Shaping a nanobody against a Kaistia Tat pathway signal sequence domain protein

The surface this nanobody covers is made mostly of beta strands, with hydrophobic side chains lying among charged ones. It belongs to a Tat pathway signal sequence domain protein from Kaistia. Every structure and every verdict on binding here is computed, not measured.

The target sequence is: MSVSSDRKRSGLVQSLACVALLAAGTTTALAEGTPRSISIELNGAEANGKACRLSFVVANGLEQSIDDMALELVLFDKEGRVDRFVVVRTAKVPAGKSRVRQFDIPETTCPSIARILVNDVKECAGAGLTPAACAESIQVASRSDIKFEN

The starting nanobody is: QVQLQESGGGLVQPGGSLRLSCAASGFTISKYLTYWVRQAPEKGLEWVSTILGHKGRTYYKDSVKGRFTVSRDNAKNTLYLQMNSLKPEDAAQYYCAKLNDMSSKSGGPYDSRGQGTQVTVSS

Backbone model:
Amino acid sequence: MSVSSDRKRSGLVQSLACVALLAAGTTTALAEGTPRSISIELNGAEANGKACRLSFVVANGLEQSIDDMALELVLFDKEGRVDRFVVVRTAKVPAGKSRVRQFDIPETTCPSIARILVNDVKECAGAGLTPAACAESIQVASRSDIKFEN
Amino acid sequence: QVQLQESGGGLVQPGGSLRLSCAASGFTISKYLTYWVRQAPEKGLEWVSTILGHKGRTYYKDSVKGRFTVSRDNAKNTLYLQMNSLKPEDAAQYYCAKLNDMSSKSGGPYDSRGQGTQVTVSS
């Protein structure tokens, strides 16, 4: 076994992981008190001709269907400056369901986008839904090199 | 239908001023994000300035900050761009635009844009 140095270092990490397990128990309690959410993941960005195609996974964790939601997004360049605004619409996302939504940002290379911000919820249509309530329910994540923030 | 008509372009000396106007019809200007872009010969479109719909917050490209002011008159349904301290690099065809909402299945254009108005800056 030529991996003895790796085992030694792995053992120390295991001890620290035991402390993290105690924190996970605390997280479980907080999750039980957390209200339902709208999860939006920037799943990918890929070139499509002269456009950058952004792929979002919208997961509706609310009890109500979202008939449509319009998100006002801000794109920032690599220097951290505002490049442009876009408004994207999710269309219908039924309660408890996830949908993939793709948008082509014209005349834009994907590497030129450093960060995307959810600046506002312009519209949120559904029974008992308002833009403000939807905005408070949004959680974001990114699986791409582009940062995605709320 | 949505129409945008720019006016107020012309020839000006460096350091001069111009005020561009954009008369909008077919939509309420205060309900939509509207903006100015410009295009110099053989160049792509360059974003200049934005005014948000209901809140009216404004944003500017760094190279025009402090020199250009975007505004609107909601009663006249008109967008304006006041351009001061004009430089030769500001010479371009200027367009106003209404940002269209993007849909995952929509094939419609990114924005609705007017015909533009020419700004020429010469010594």

Residues are numbered sequentially along each chain, not by an antibody scheme. Each candidate alters the running best, which at first is the starting nanobody.

What does M102G do in the binder's CDR3? It is expected to reduce affinity sharply. Met102 lies against target Val88, Phe103 and Ile105, and its backbone hydrogen-bonds to that of target Val87 and Arg89. With glycine, no reliable binding arrangement emerges, perhaps because hydrophobic packing is lost and the loop becomes more flexible.

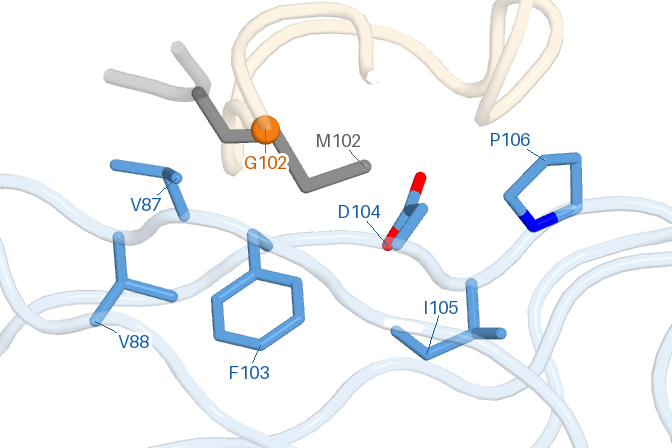
M102G is shown with the old side chain in gray, the new residue in orange, and target residues including Val88, Phe103 and Ile105 in blue. The close-ups each come from a single predicted structure, whose polar contacts are dashed; the discussion ignores those that don't recur across predictions.

How does D101V fare next door? This candidate is a poorer predicted binder. Binder Asp101 touches target Val87 and forms salt bridges with Arg89 and Lys122. Valine cannot pair with those positive charges, which may be why the nanobody's placement becomes uncertain.

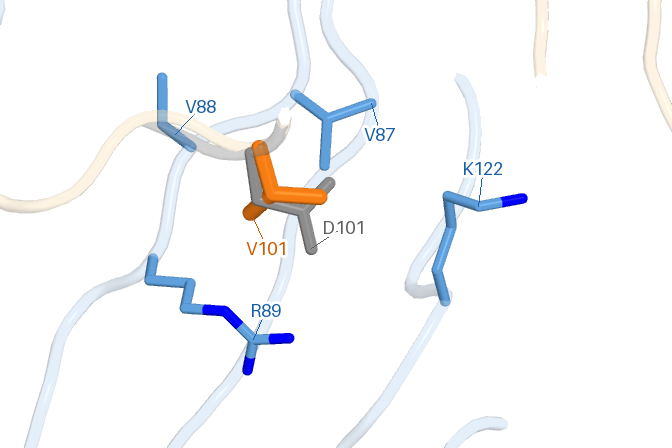
D101V appears beside target Val87, Arg89 and Lys122.

Does K105R, which keeps a positive charge in CDR3, make a difference? It is predicted to be beneficial and becomes the running best. Binder Lys105 has no lasting contact, whereas Arg105 hydrogen-bonds to target Gln102, backbone to backbone. Since lysine has the same backbone atoms, arginine may act by influencing how the loop sits.

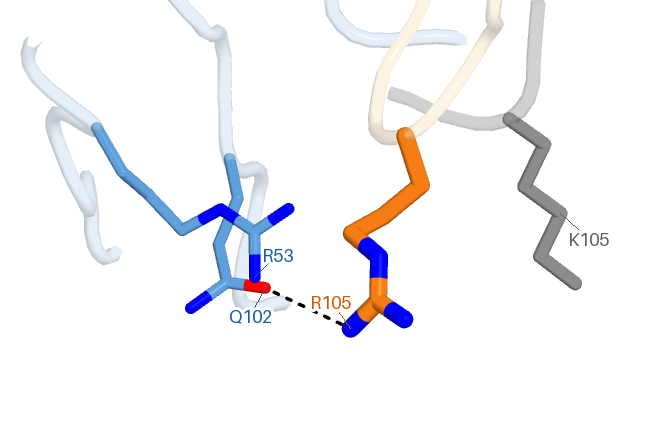
K105R is drawn with target Arg53 and Gln102.

What about H54R in CDR2? The change is predicted to be neutral and is not kept. Neither histidine nor arginine holds a steady contact here, and although binder Leu99 gains packing against target Val87, no clear advantage follows.

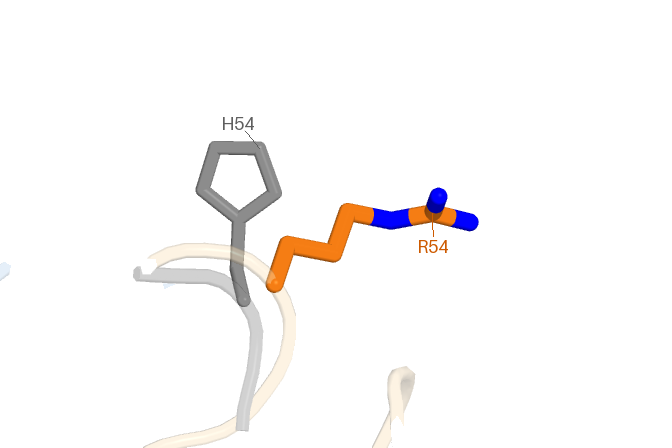
H54R is shown with no target residue near enough to draw.

What happens when L99A/M102Y alters CDR3? The pair is predicted to destabilize the complex greatly. Binder Leu99 rests on target Phe85 and Val86, while Met102 fits against Val88 and the stretch from Phe103 to Ile105. The candidate cannot be placed with confidence. Alanine may leave a gap and tyrosine may crowd its site, but their effects cannot be separated.

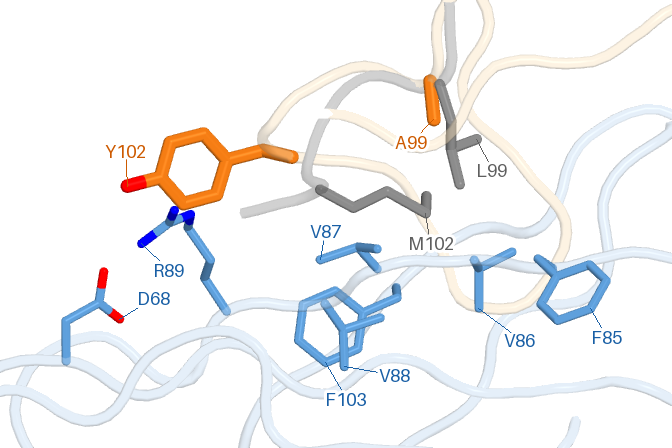
L99A/M102Y is laid onto the earlier design's pose, near target Phe85, Val86, Val88 and Phe103.

How does the interface respond to D101Y/S104Q? Predicted affinity falls steeply. Tyrosine removes the charge with which binder Asp101 engages target Arg89 and Lys122. The longer glutamine replaces Ser104, which touches target Arg101 and hydrogen-bonds to the backbone of Gln102. No dependable pose results, and either change could be responsible.

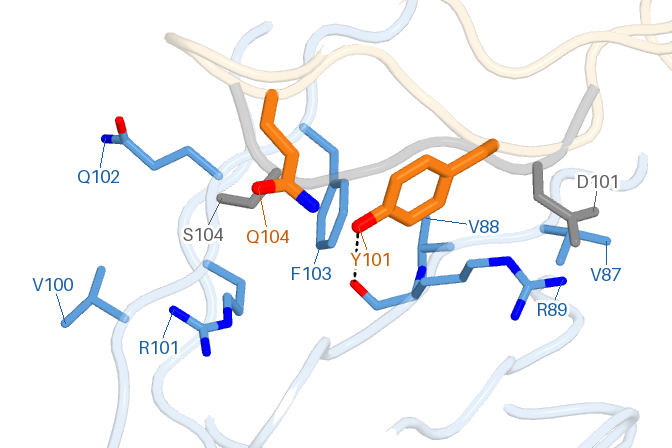
D101Y/S104Q appears with target residues including Val87, Arg89, Arg101 and Gln102.

What follows from Y110K, late in CDR3? It is predicted to be strongly deleterious. Binder Tyr110 hydrogen-bonds to the backbone of target Phe85 and leans on Val86 and Pro106. A flexible, charged lysine probably cannot replace a ring that both packs and positions a hydroxyl, and the binding mode is left unresolved.

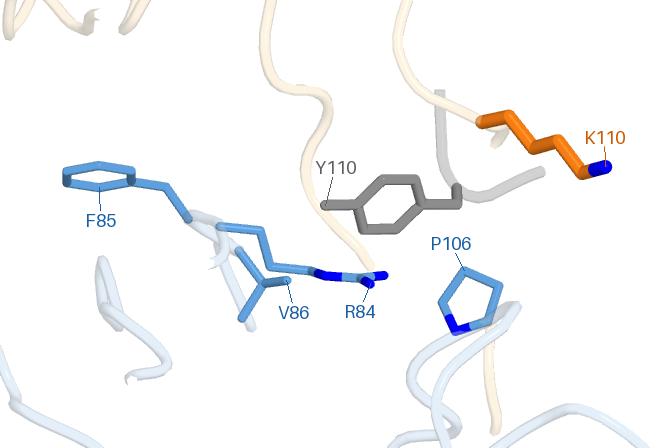
Y110K is shown beside target Arg84, Phe85, Val86 and Pro106.

What is the effect of L52V in CDR2? The result is a much poorer predicted binder. Binder Leu52 contacts target Glu72 and Phe85, but Val52 meets Arg84 in a shifted pose. Binder Leu33 and Thr50 leave target Phe85, and Trp47 leaves target Val82. Binder Lys31 now meets Phe85, and Leu33 moves to target Pro106. Valine seems too short to support the original arrangement.

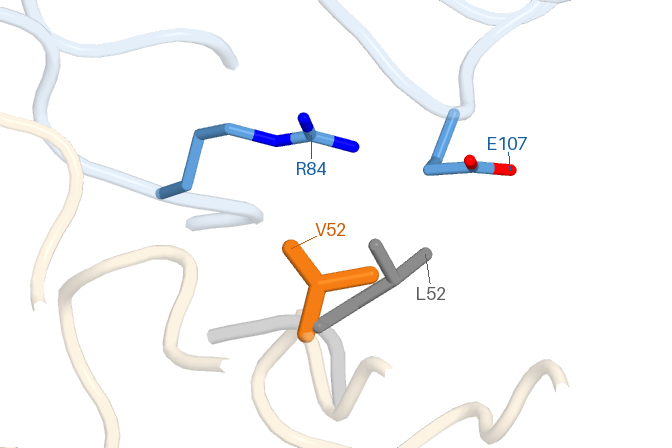
L52V is drawn with target Arg84 and Glu107, the old binder laid onto the new pose.

And how does L52F/G53S compare? It is expected to enhance affinity, so both changes are carried forward. Binder Phe52 keeps leucine's contacts with target Glu72 and Phe85 and adds Asn119. Ser53 hydrogen-bonds to target Glu72, where glycine had no steady partner. Binder Lys31, Trp47 and Arg57 gain contacts with target Lys122, Phe85 and Asn119 respectively, while Met102 loses target Val88 and Tyr110 loses Val86. Broader packing and the added hydroxyl may each help, but neither is tested alone.

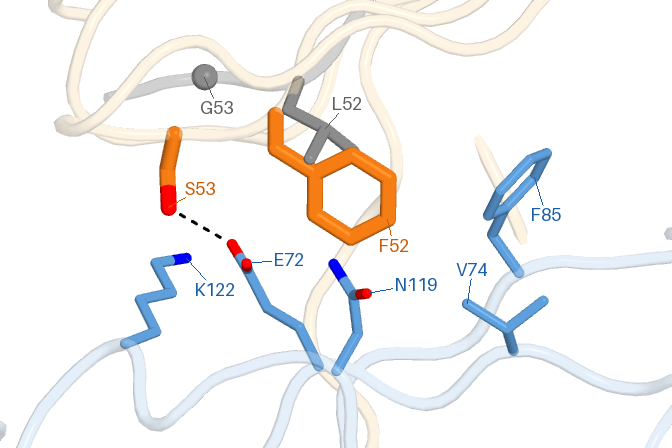
L52F/G53S appears with target Glu72, Val74, Phe85, Asn119 and Lys122.

Does N100D matter in CDR3? It is expected to reduce affinity substantially. Both the binder's asparagine and its replacement only graze target Val87, so the contacts do not explain the result.

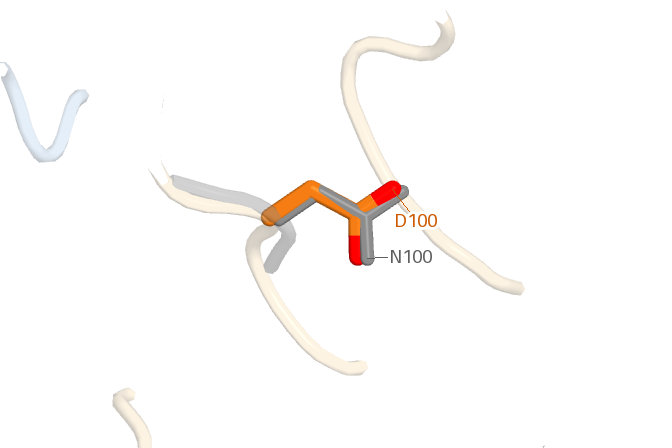
N100D is shown without target residues, none being close enough to draw.

What does M102W bring? It is predicted to destabilize the complex severely. Binder Met102 now sits against target Val86, Phe103 and Ile105, with its backbone still bonded to Val87 and Arg89. Tryptophan yields no convincing pose, suggesting that a bulky, rigid ring fits this site less well than a pliable chain.

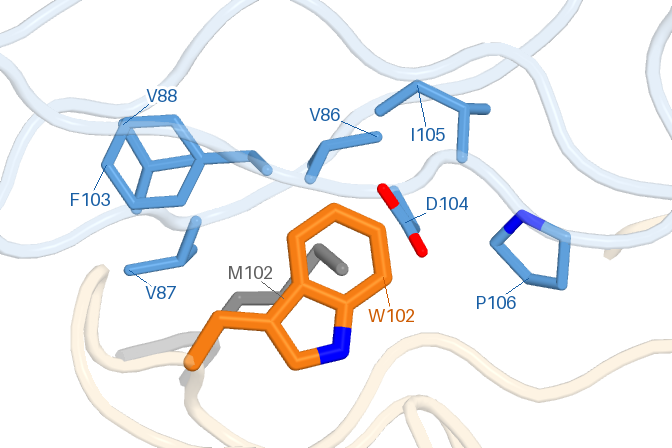
M102W is drawn among target residues including Val86, Phe103 and Ile105.

How does M102G behave in the current running best? Once again, it gives a far poorer predicted binder. Glycine has no side chain to offer target Val86, Phe103 and Ile105, and the nanobody finds no well-defined position. Taken with the tryptophan result, this suggests that the site needs filling by a side chain of suitable size and shape.

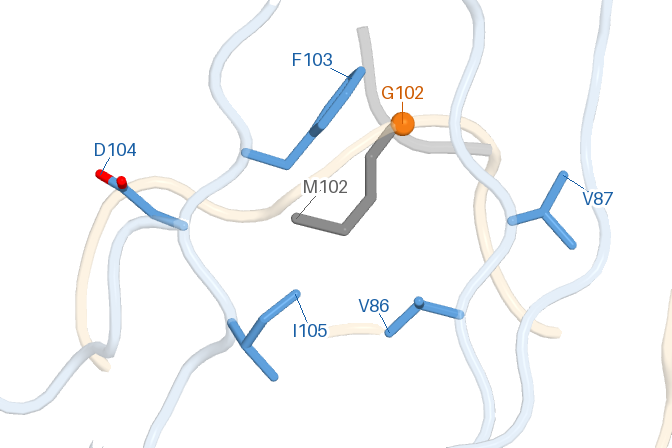
M102G is laid onto the earlier design's pose, near target Val86, Phe103 and Ile105.

What comes of Y32N in CDR1? It is predicted to stabilize the complex and joins the running best. Binder Tyr32 only brushes target Lys122, whereas Asn32 hydrogen-bonds to it, perhaps because the compact amide is better placed. Binder Leu99 also gains contact with target Val87. In exchange, binder Lys31 loses its backbone hydrogen bond to Lys122, and Lys55 its salt bridge with target Asp120.

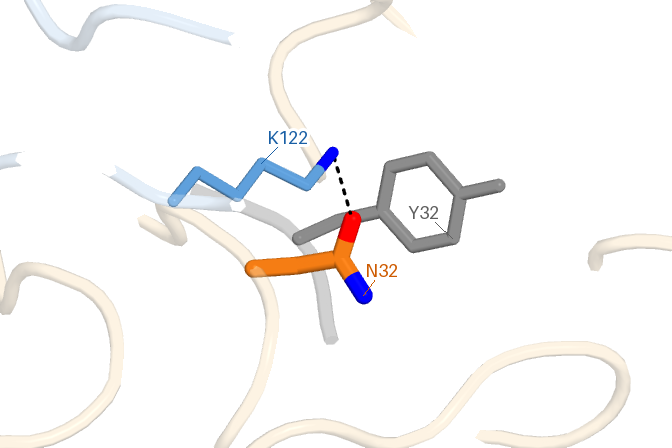
Y32N is shown next to target Lys122.

How do the asparagines of F52N/Y59N fare in CDR2? Together they are predicted to be highly deleterious. Binder Phe52 covers target Glu72, Val74, Phe85 and Asn119, while Tyr59 lies on Val82 and Phe85 and hydrogen-bonds to Asn119. Asn52 merely skims the surface, and Asn59 keeps no steady contact. Binder Ser53 also loses its backbone bond to Glu72, and His54 the hold it has by now on target Lys122. Lost aromatic packing is a likely cause, though each position's share is unknown.

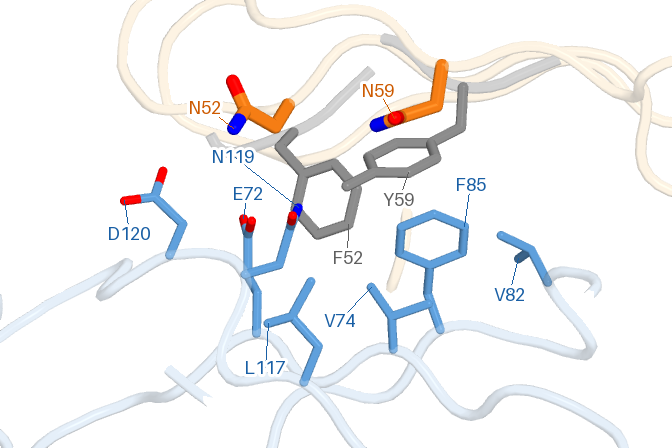
F52N/Y59N appears with target residues including Glu72, Val74, Val82, Phe85 and Asn119.

Where does L33H in CDR1 lead? A large drop in affinity is expected. Binder Leu33 nestles against target Glu72, Phe85 and Val87, and with histidine the bound arrangement becomes uncertain. A polar ring probably suits this largely hydrophobic spot poorly.

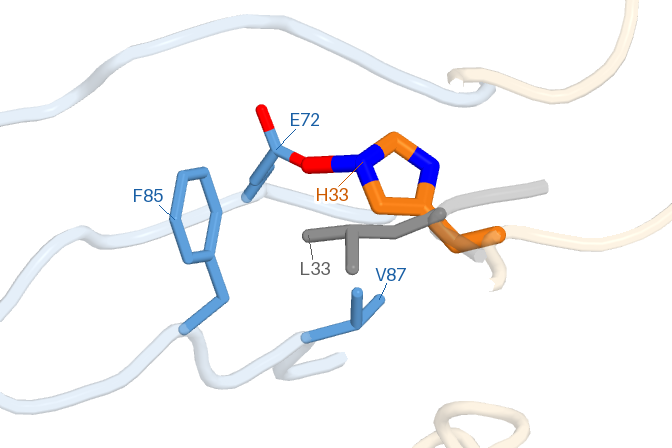
L33H is drawn with target Glu72, Phe85 and Val87.

The best design overall carries Y32N/L52F/G53S/K105R. It is a far better predicted binder than the start, and its interface is modelled with confidence.

Its sequence is: QVQLQESGGGLVQPGGSLRLSCAASGFTISKNLTYWVRQAPEKGLEWVSTIFSHKGRTYYKDSVKGRFTVSRDNAKNTLYLQMNSLKPEDAAQYYCAKLNDMSSRSGGPYDSRGQGTQVTVSS

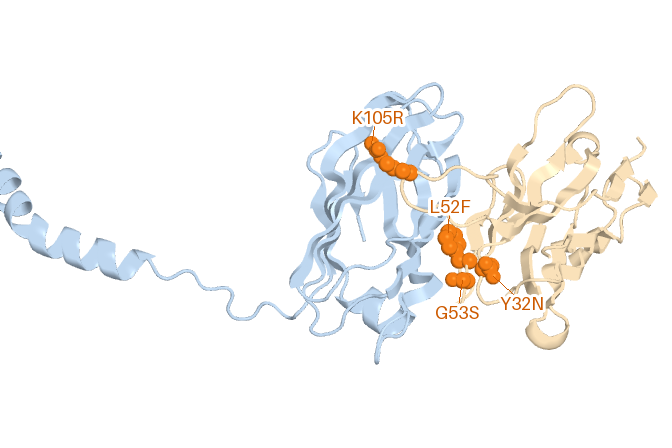
The whole final complex shows the target in pale blue and the binder in pale orange, with side chains that differ from the start as orange spheres.

The predictions favor a binder that covers target Phe85 and the nearby valines with hydrophobic and aromatic side chains, here Leu33, Trp47, Phe52, Tyr59 and Leu99, while binder Tyr110 bonds to the Phe85 backbone. In CDR3 they favor an acidic residue at 101, facing target Arg89 and Lys122, and a flexible hydrophobic one at 102, where methionine reaches target Phe103 and Ile105 as its backbone pairs with a target strand. Around this core, the preferred design makes polar contacts from binder Asn32 to target Lys122, from Ser53 to target Glu72, and from Ser104 and Arg105 to the backbone of target Gln102.

On the binder, the predictions argue against glycine or a bulky ring at 102, removing the charge at 101, shortening residue 52, or putting polar or charged side chains in place of those around target Phe85. They also favor asparagine over aspartate at binder position 100, even though it hardly meets the target.